Interviewer: The target is Sigma-70, region 4 family, from Planktothrix serta, possibly just one domain of it: MWDEVESLLQPGQLAGNYRVKEPLIKASLYKNLGWAYFELDQNERAKQYLLCSIEESNDRAAPYCLLAQIQEEEGDNLGAKAAWQNCLNYDSKQSRTYKEPWVWPELEIWRVMAYAYLNRSSN

The starting minibinder is: MKEERRERANEFIEEIKEEAKEILENADPKHKRALKFFKKDLIYLLKFFVEDLGDELDEDNYDELLELIEQFKEKINDDDDEEFDFFFRFLR

Backbone model:
Amino acid sequence: MWDEVESLLQPGQLAGNYRVKEPLIKASLYKNLGWAYFELDQNERAKQYLLCSIEESNDRAAPYCLLAQIQEEEGDNLGAKAAWQNCLNYDSKQSRTYKEPWVWPELEIWRVMAYAYLNRSSN
Amino acid sequence: MKEERRERANEFIEEIKEEAKEILENADPKHKRALKFFKKDLIYLLKFFVEDLGDELDEDNYDELLELIEQFKEKINDDDDEEFDFFFRFLR
Repeated sequence: MWDEVESLLQPGQLAGNYRVKEPLIKASLYKNLGWAYFELDQNERAKQYLLCSIEESNDRAAPYCLLAQIQEEEGDNLGAKAAWQNCLNYDSKQSRTYKEPWVWPELEIWRVMAYAYLNRSSN
Repeated sequence: MKEERRERANEFIEEIKEEAKEILENADPKHKRALKFFKKDLIYLLKFFVEDLGDELDEDNYDELLELIEQFKEKINDDDDEEFDFFFRFLR
């Protein structure tokens, strides 16, 4: 169910009714609201929406990857470490939703950031 | 149940419209990637809104979402018409 619904909400595989897909539609909208507010340096709003995204669907990589970046900026190293770990743990399904790998380069960049952070923290 | 679902959908759409306006007022072409993905979500929401609500669709909500999508497209100088068409093709 989760994998099938996730596929349907990604570009190129979207179909169906809002009512059936509401949690994943909300998760995507909240994640992109958080991303937009992070770009605008409105980090409290960004964080609030990223957490809303995670609440709607807690196994998508991107909101964790974005949350980790904010938590690093805030000096919340415990939170950032946990969020970066989840960024890596869940990203395999989102990285396969586009037919062409280069369509979502930000997710790949965020994975590199996660590895760099977690390797520093393990020392 | 039917009325509760409609009220919840309208509240969510109102929230998204308000946030979209706030982002648009503060956004800059350099924010291109985040704005592009958010715009795609607005298009997706509009399509599902039309399909799910049908005759109960609030014309003001439809018109406002459509205008916001156009404003985002102009703000980011969006040349991804291929992605826009691709996205709509798969919603149908």

Every structure and outcome discussed here is computed, not measured.

The first candidate carries I23V and N26T. In binder helix 1, Ile23 packs on the target's Ala36, Tyr37 and Leu40, and Asn26 on Leu40. What happens?

Designer: It ranks worse. Val23 keeps only Tyr37, and Thr26 just grazes the target's Leu40 and Gln42. These short, branched side chains probably lack the reach.

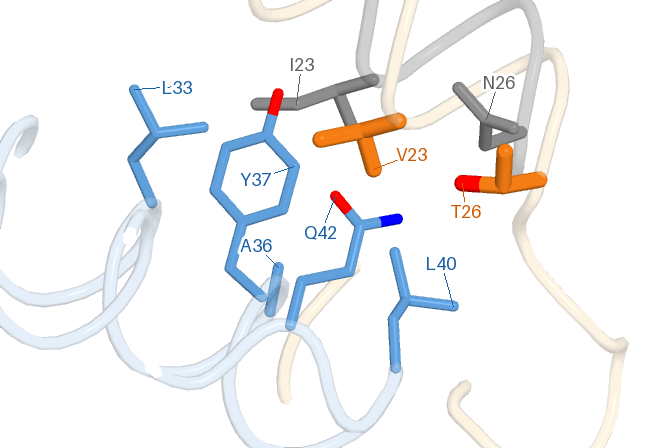
I23V and N26T (old side chains gray, new orange) beside target Leu33, Ala36, Tyr37, Leu40 and Gln42 (blue). Only one of the repeated predictions is pictured each time, with dashes for its possible hydrogen bonds; the text counts only contacts that most of the models share.

Interviewer: What about R5Y with Y44E? Binder Arg5 has no steady partner, while Tyr44, in helix 2, rests on the target's Leu9 and Leu14.

Designer: The pair is expected to help and becomes the working design. The pose shifts, but neither new residue makes a lasting contact, so the contacts leave the gain unexplained.

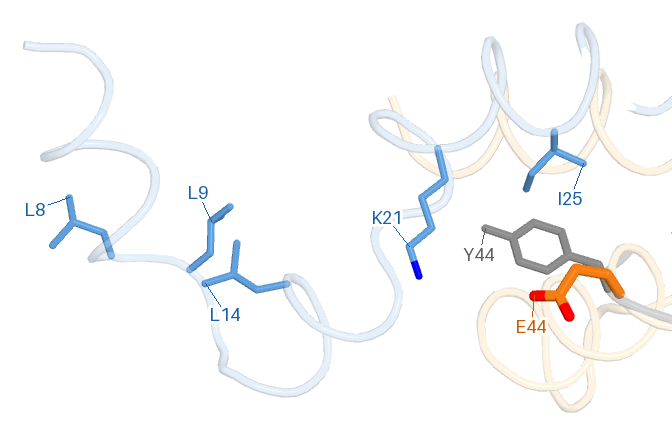
Y44E with target Leu9, Leu14 and Ile25.

Interviewer: Y5R restores the arginine where tyrosine touches nothing steadily. It comes with A34L, at a helix 2 alanine against target Trp35.

Designer: This ranks better, and both carry forward. Leu34 spans the target's Asn32, Trp35 and Ala36, while Arg5 lies near the like-charged target Arg19. Leucine's broader packing is a plausible cause, though the mutations aren't tested separately.

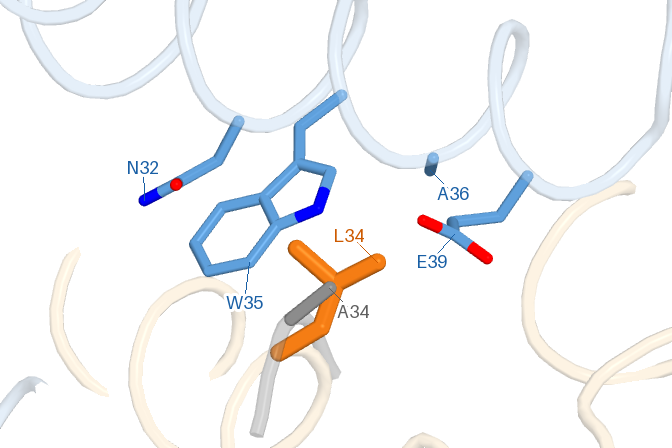
A34L with target Asn32, Trp35 and Ala36.

Interviewer: And R8Q with F12D? In helix 1, Arg8 forms a salt bridge with target Glu22 and sits near Lys26. Phe12 covers the target's Lys26, Leu29 and Tyr30.

Designer: That ranks far worse, with no reliable pose. Placing a charge on a hydrophobic patch probably costs a lot, and removing the salt bridge may add to it.

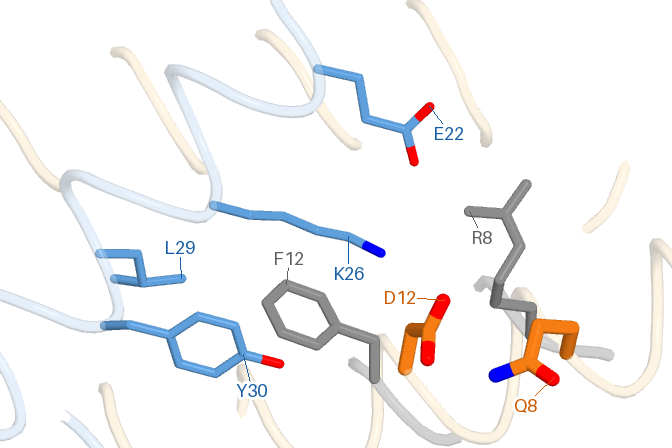
F12D and R8Q, overlaid on the earlier pose, with target Glu22, Lys26, Leu29 and Tyr30.

Interviewer: Next come D41Q and L66V. Asp41, in helix 2, hydrogen-bonds to the target's Ser28, Asn32 and Leu29 backbone. Leu66, in helix 3, brushes target Glu4.

Designer: They are expected to hurt badly. Gln41 holds only Asn32, and Val66 has no steady partner. The longer, neutral glutamine may fit poorly among those hydrogen-bond donors.

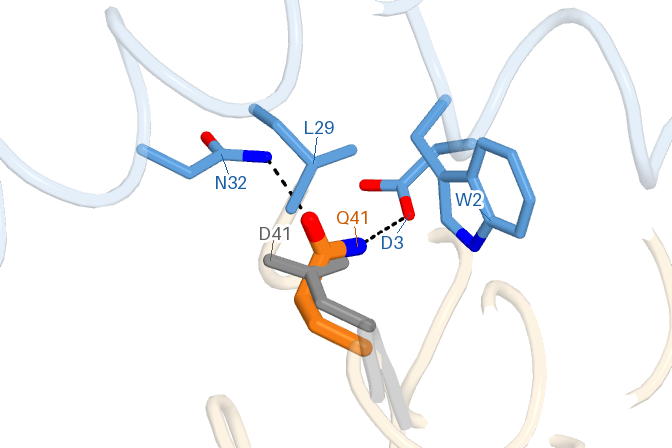
D41Q with target Leu29 and Asn32.

Interviewer: D41E keeps the charge at that site. It comes with V50A, where the helix 2 valine grazes target Val5.

Designer: The candidate ranks far worse and adopts a different pose. Glu41 bonds to Asn32 but loses the bonds to Ser28 and the Leu29 backbone, and Ala50 has no stable contact. Charge alone seems insufficient, though V50A could contribute.

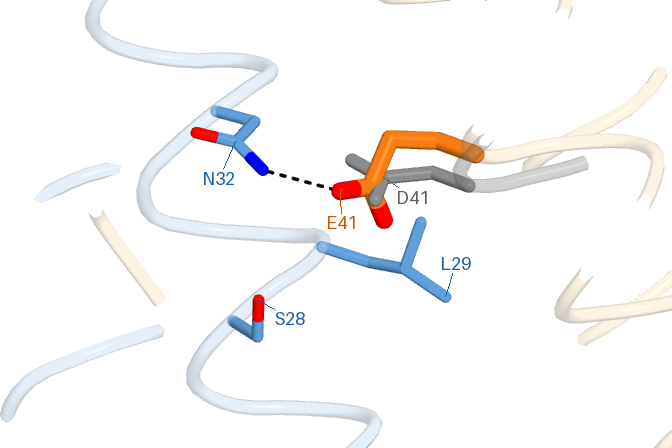
D41E with target Ser28, Leu29 and Asn32.

Interviewer: How does I16A fare? That helix 1 isoleucine leans on target Leu29.

Designer: It ranks worse. Alanine hardly reaches Leu29, which suggests that hydrophobic bulk matters here.

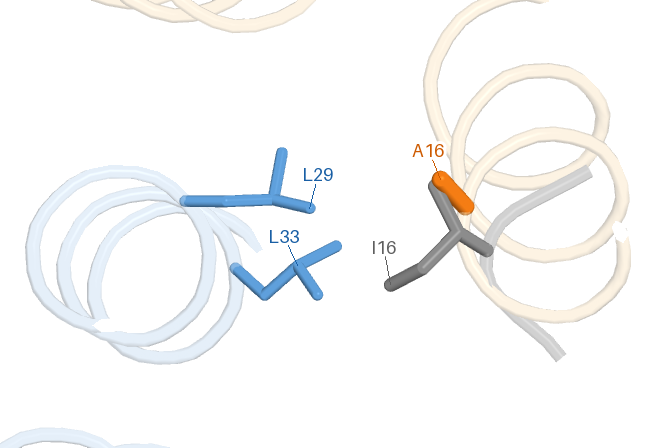
I16A with target Leu29 and Leu33.

Interviewer: Take N26D with D41L. Binder Asn26 lies against target Leu40, and Asp41 has its three hydrogen-bond partners.

Designer: The pair is expected to hurt greatly, and no dependable pose emerges. Leucine's side chain cannot make those bonds, and Asp26 would put a charge beside Leu40. Every Asp41 replacement fares poorly, pointing to a need for a short polar group, although each has a companion mutation.

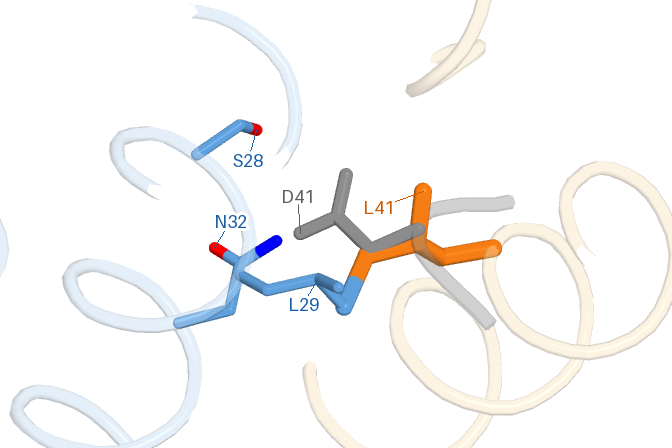
D41L with target Ser28, Leu29 and Asn32.

Interviewer: What of F86E, at a helix 3 position with no steady target contact?

Designer: It ranks about the same and isn't kept. Binder Glu19 gains a salt bridge to target Arg45, but Glu86 itself stays off the interface.

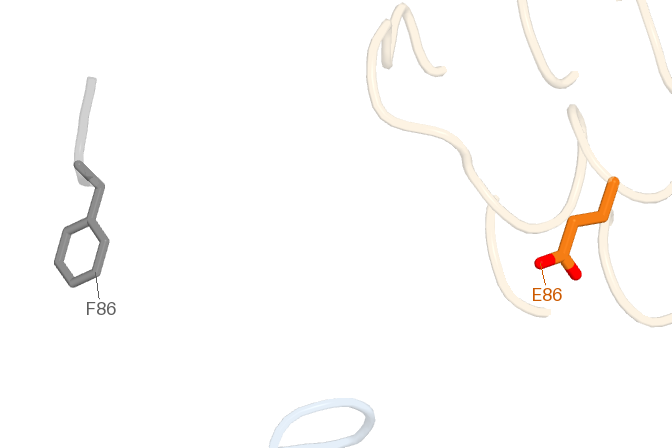
F86E, with no target residue close enough to draw.

Interviewer: K40D reverses a charge in helix 2, where the lysine has no regular partner.

Designer: This is expected to help and joins the working design. Asp40 only skims target Lys99, but the pose shifts: binder Asp41 and Glu44 reach target Tyr98, and binder Arg33 meets target Trp104. An acid may suit the neighborhood of Lys99 better than another lysine.

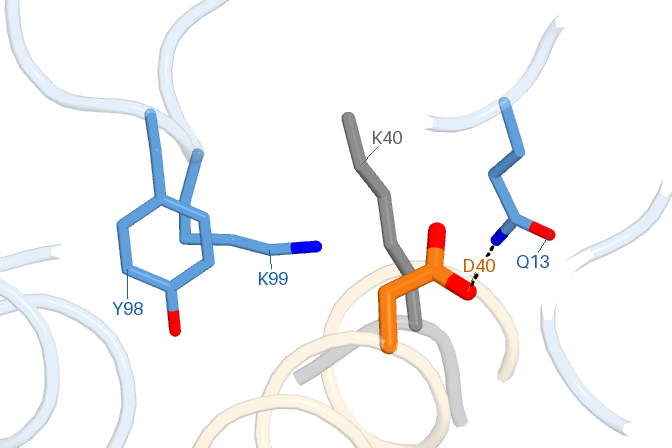
K40D with target Gln13, Tyr98 and Lys99.

Interviewer: And F90I, at a helix 3 residue with no lasting hold on the target?

Designer: The ranking is essentially unchanged, so Phe90 stays. Isoleucine finds no steady contact either.

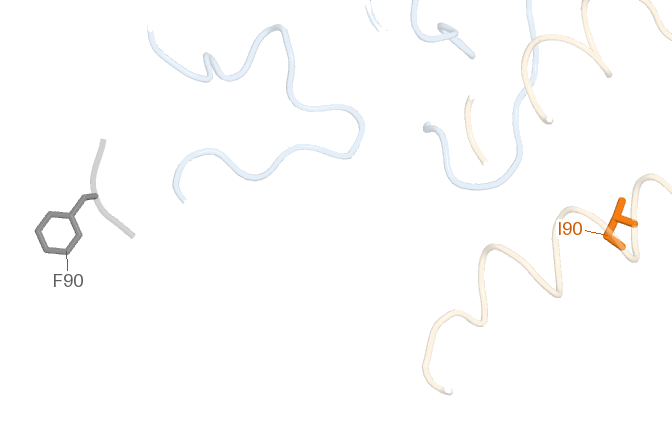
F90I, with no target residue near enough to show.

Interviewer: Consider E19I with D52Y. Glu19, in helix 1, packs on target Leu33, hydrogen-bonds to Tyr37 and Tyr49, and pairs with Arg45. Asp52, in helix 2, grazes target Arg19.

Designer: Together they rank far worse. Ile19 keeps the packing but loses the hydrogen bonds and salt bridge, while Tyr52 settles on target Tyr18. The lost polar network is the likelier cause.

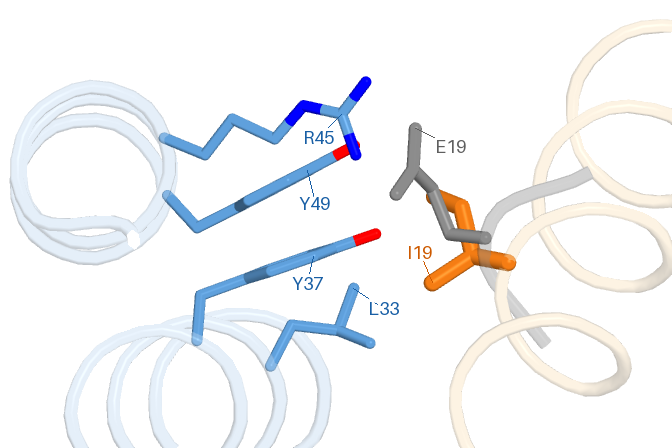
E19I with target Leu33, Tyr37, Arg45 and Tyr49.

Interviewer: L45Y enlarges a helix 2 leucine that sits on the target's Ile25 and Leu29.

Designer: It is expected to hurt substantially. Tyr45 adds target Lys26 and a hydrogen bond to target Glu22, but the binder shifts and loses contacts with Tyr98 and Trp104. The ring may be too large, levering helix 2 out of place.

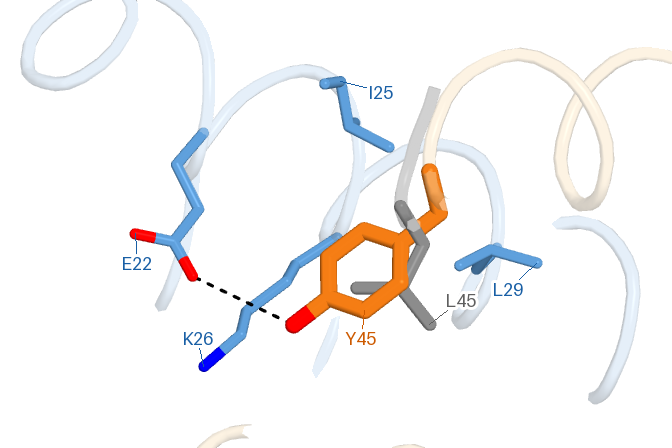
L45Y with target Glu22, Ile25, Lys26 and Leu29.

Interviewer: What about E51K and I69W? Glu51, in helix 2, lies against target Arg19, and Ile69, in helix 3, has no steady partner.

Designer: This candidate ranks worse. Lys51 leaves Arg19 and merely brushes target Leu9, while Trp69 stays off the target. Charge repulsion could explain it, as could tryptophan crowding the binder's fold.

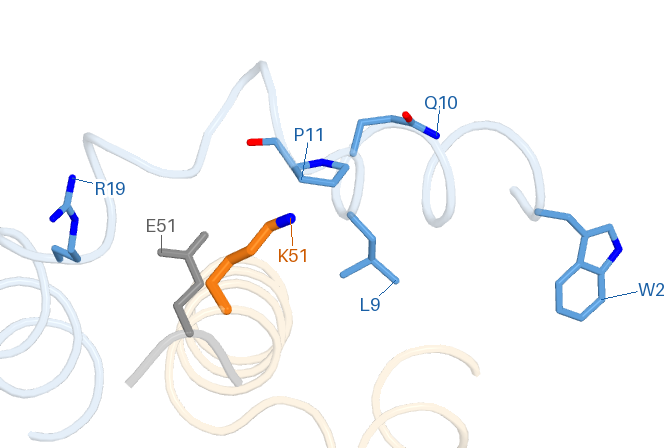
E51K with target Leu9 and Arg19.

Interviewer: L91I changes a helix 3 leucine without stable target contacts.

Designer: It makes no real difference to the ranking and is dropped. Ile91 doesn't engage the target either.

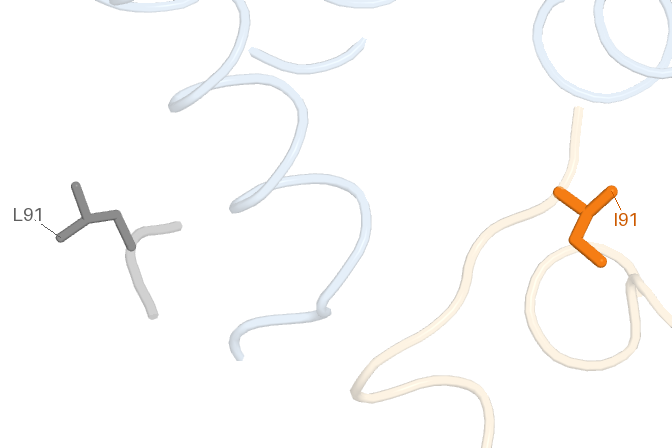
L91I, with no target residue within drawing range.

Interviewer: And A27L? That alanine, in the loop after helix 1, only just touches target Leu40.

Designer: It ranks better and is kept. Leu27 packs against Leu40, probably because the longer hydrophobic side chain closes the gap. As the pose shifts, binder Phe48 regains target Tyr18, while binder Leu45 loses target Leu29.

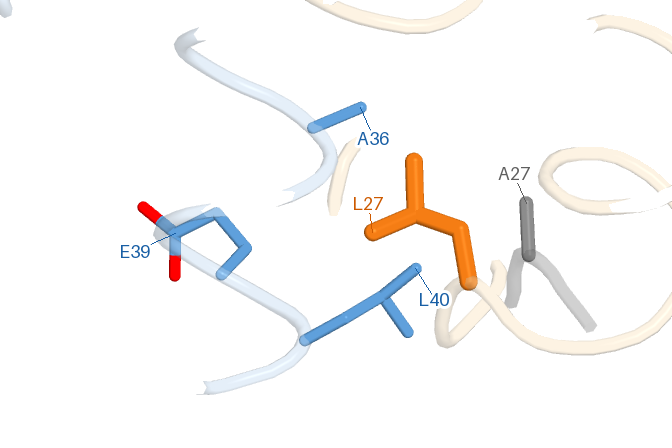
A27L with target Ala36, Glu39 and Leu40.

Interviewer: Which design comes out best overall?

Designer: The one carrying A27L, A34L, K40D and Y44E. It ranks far better than the start, and its interface is confidently predicted. Its sequence is: MKEERRERANEFIEEIKEEAKEILENLDPKHKRLLKFFKDDLIELLKFFVEDLGDELDEDNYDELLELIEQFKEKINDDDDEEFDFFFRFLR

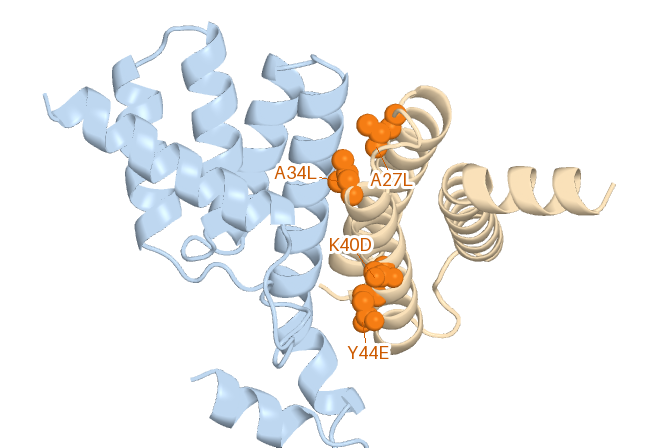
The final complex, with target pale blue, binder pale orange and side chains that differ from the start as orange spheres.

Interviewer: So what does this target want from a binder?

Designer: The predictions favor two helices laid along the target stretch from Ile25 to Leu40, with fitted hydrophobic side chains. Binder Phe12, Ile16 and Phe38 cover target Leu29, while Ile23, Leu27 and Leu34 cover the target's Trp35, Ala36 and Leu40. Binder Arg33 and Phe37 reach target Trp104, and binder Leu45 and Phe48 sit on target Ile25.

They also favor two acidic anchors on the binder: Glu19 for the target's Tyr37, Arg45 and Tyr49, and the short Asp41 for its Ser28, Asn32 and Leu29 backbone. Aspartate is preferred over lysine at binder position 40.

They argue against shrinking Ile16 or putting tyrosine at 45. With less certainty, because the mutations come in pairs, they disfavor replacing either anchor, shortening Ile23, charging position 12 or putting lysine at 51. The single mutations near the end of helix 3 offer no predicted gain.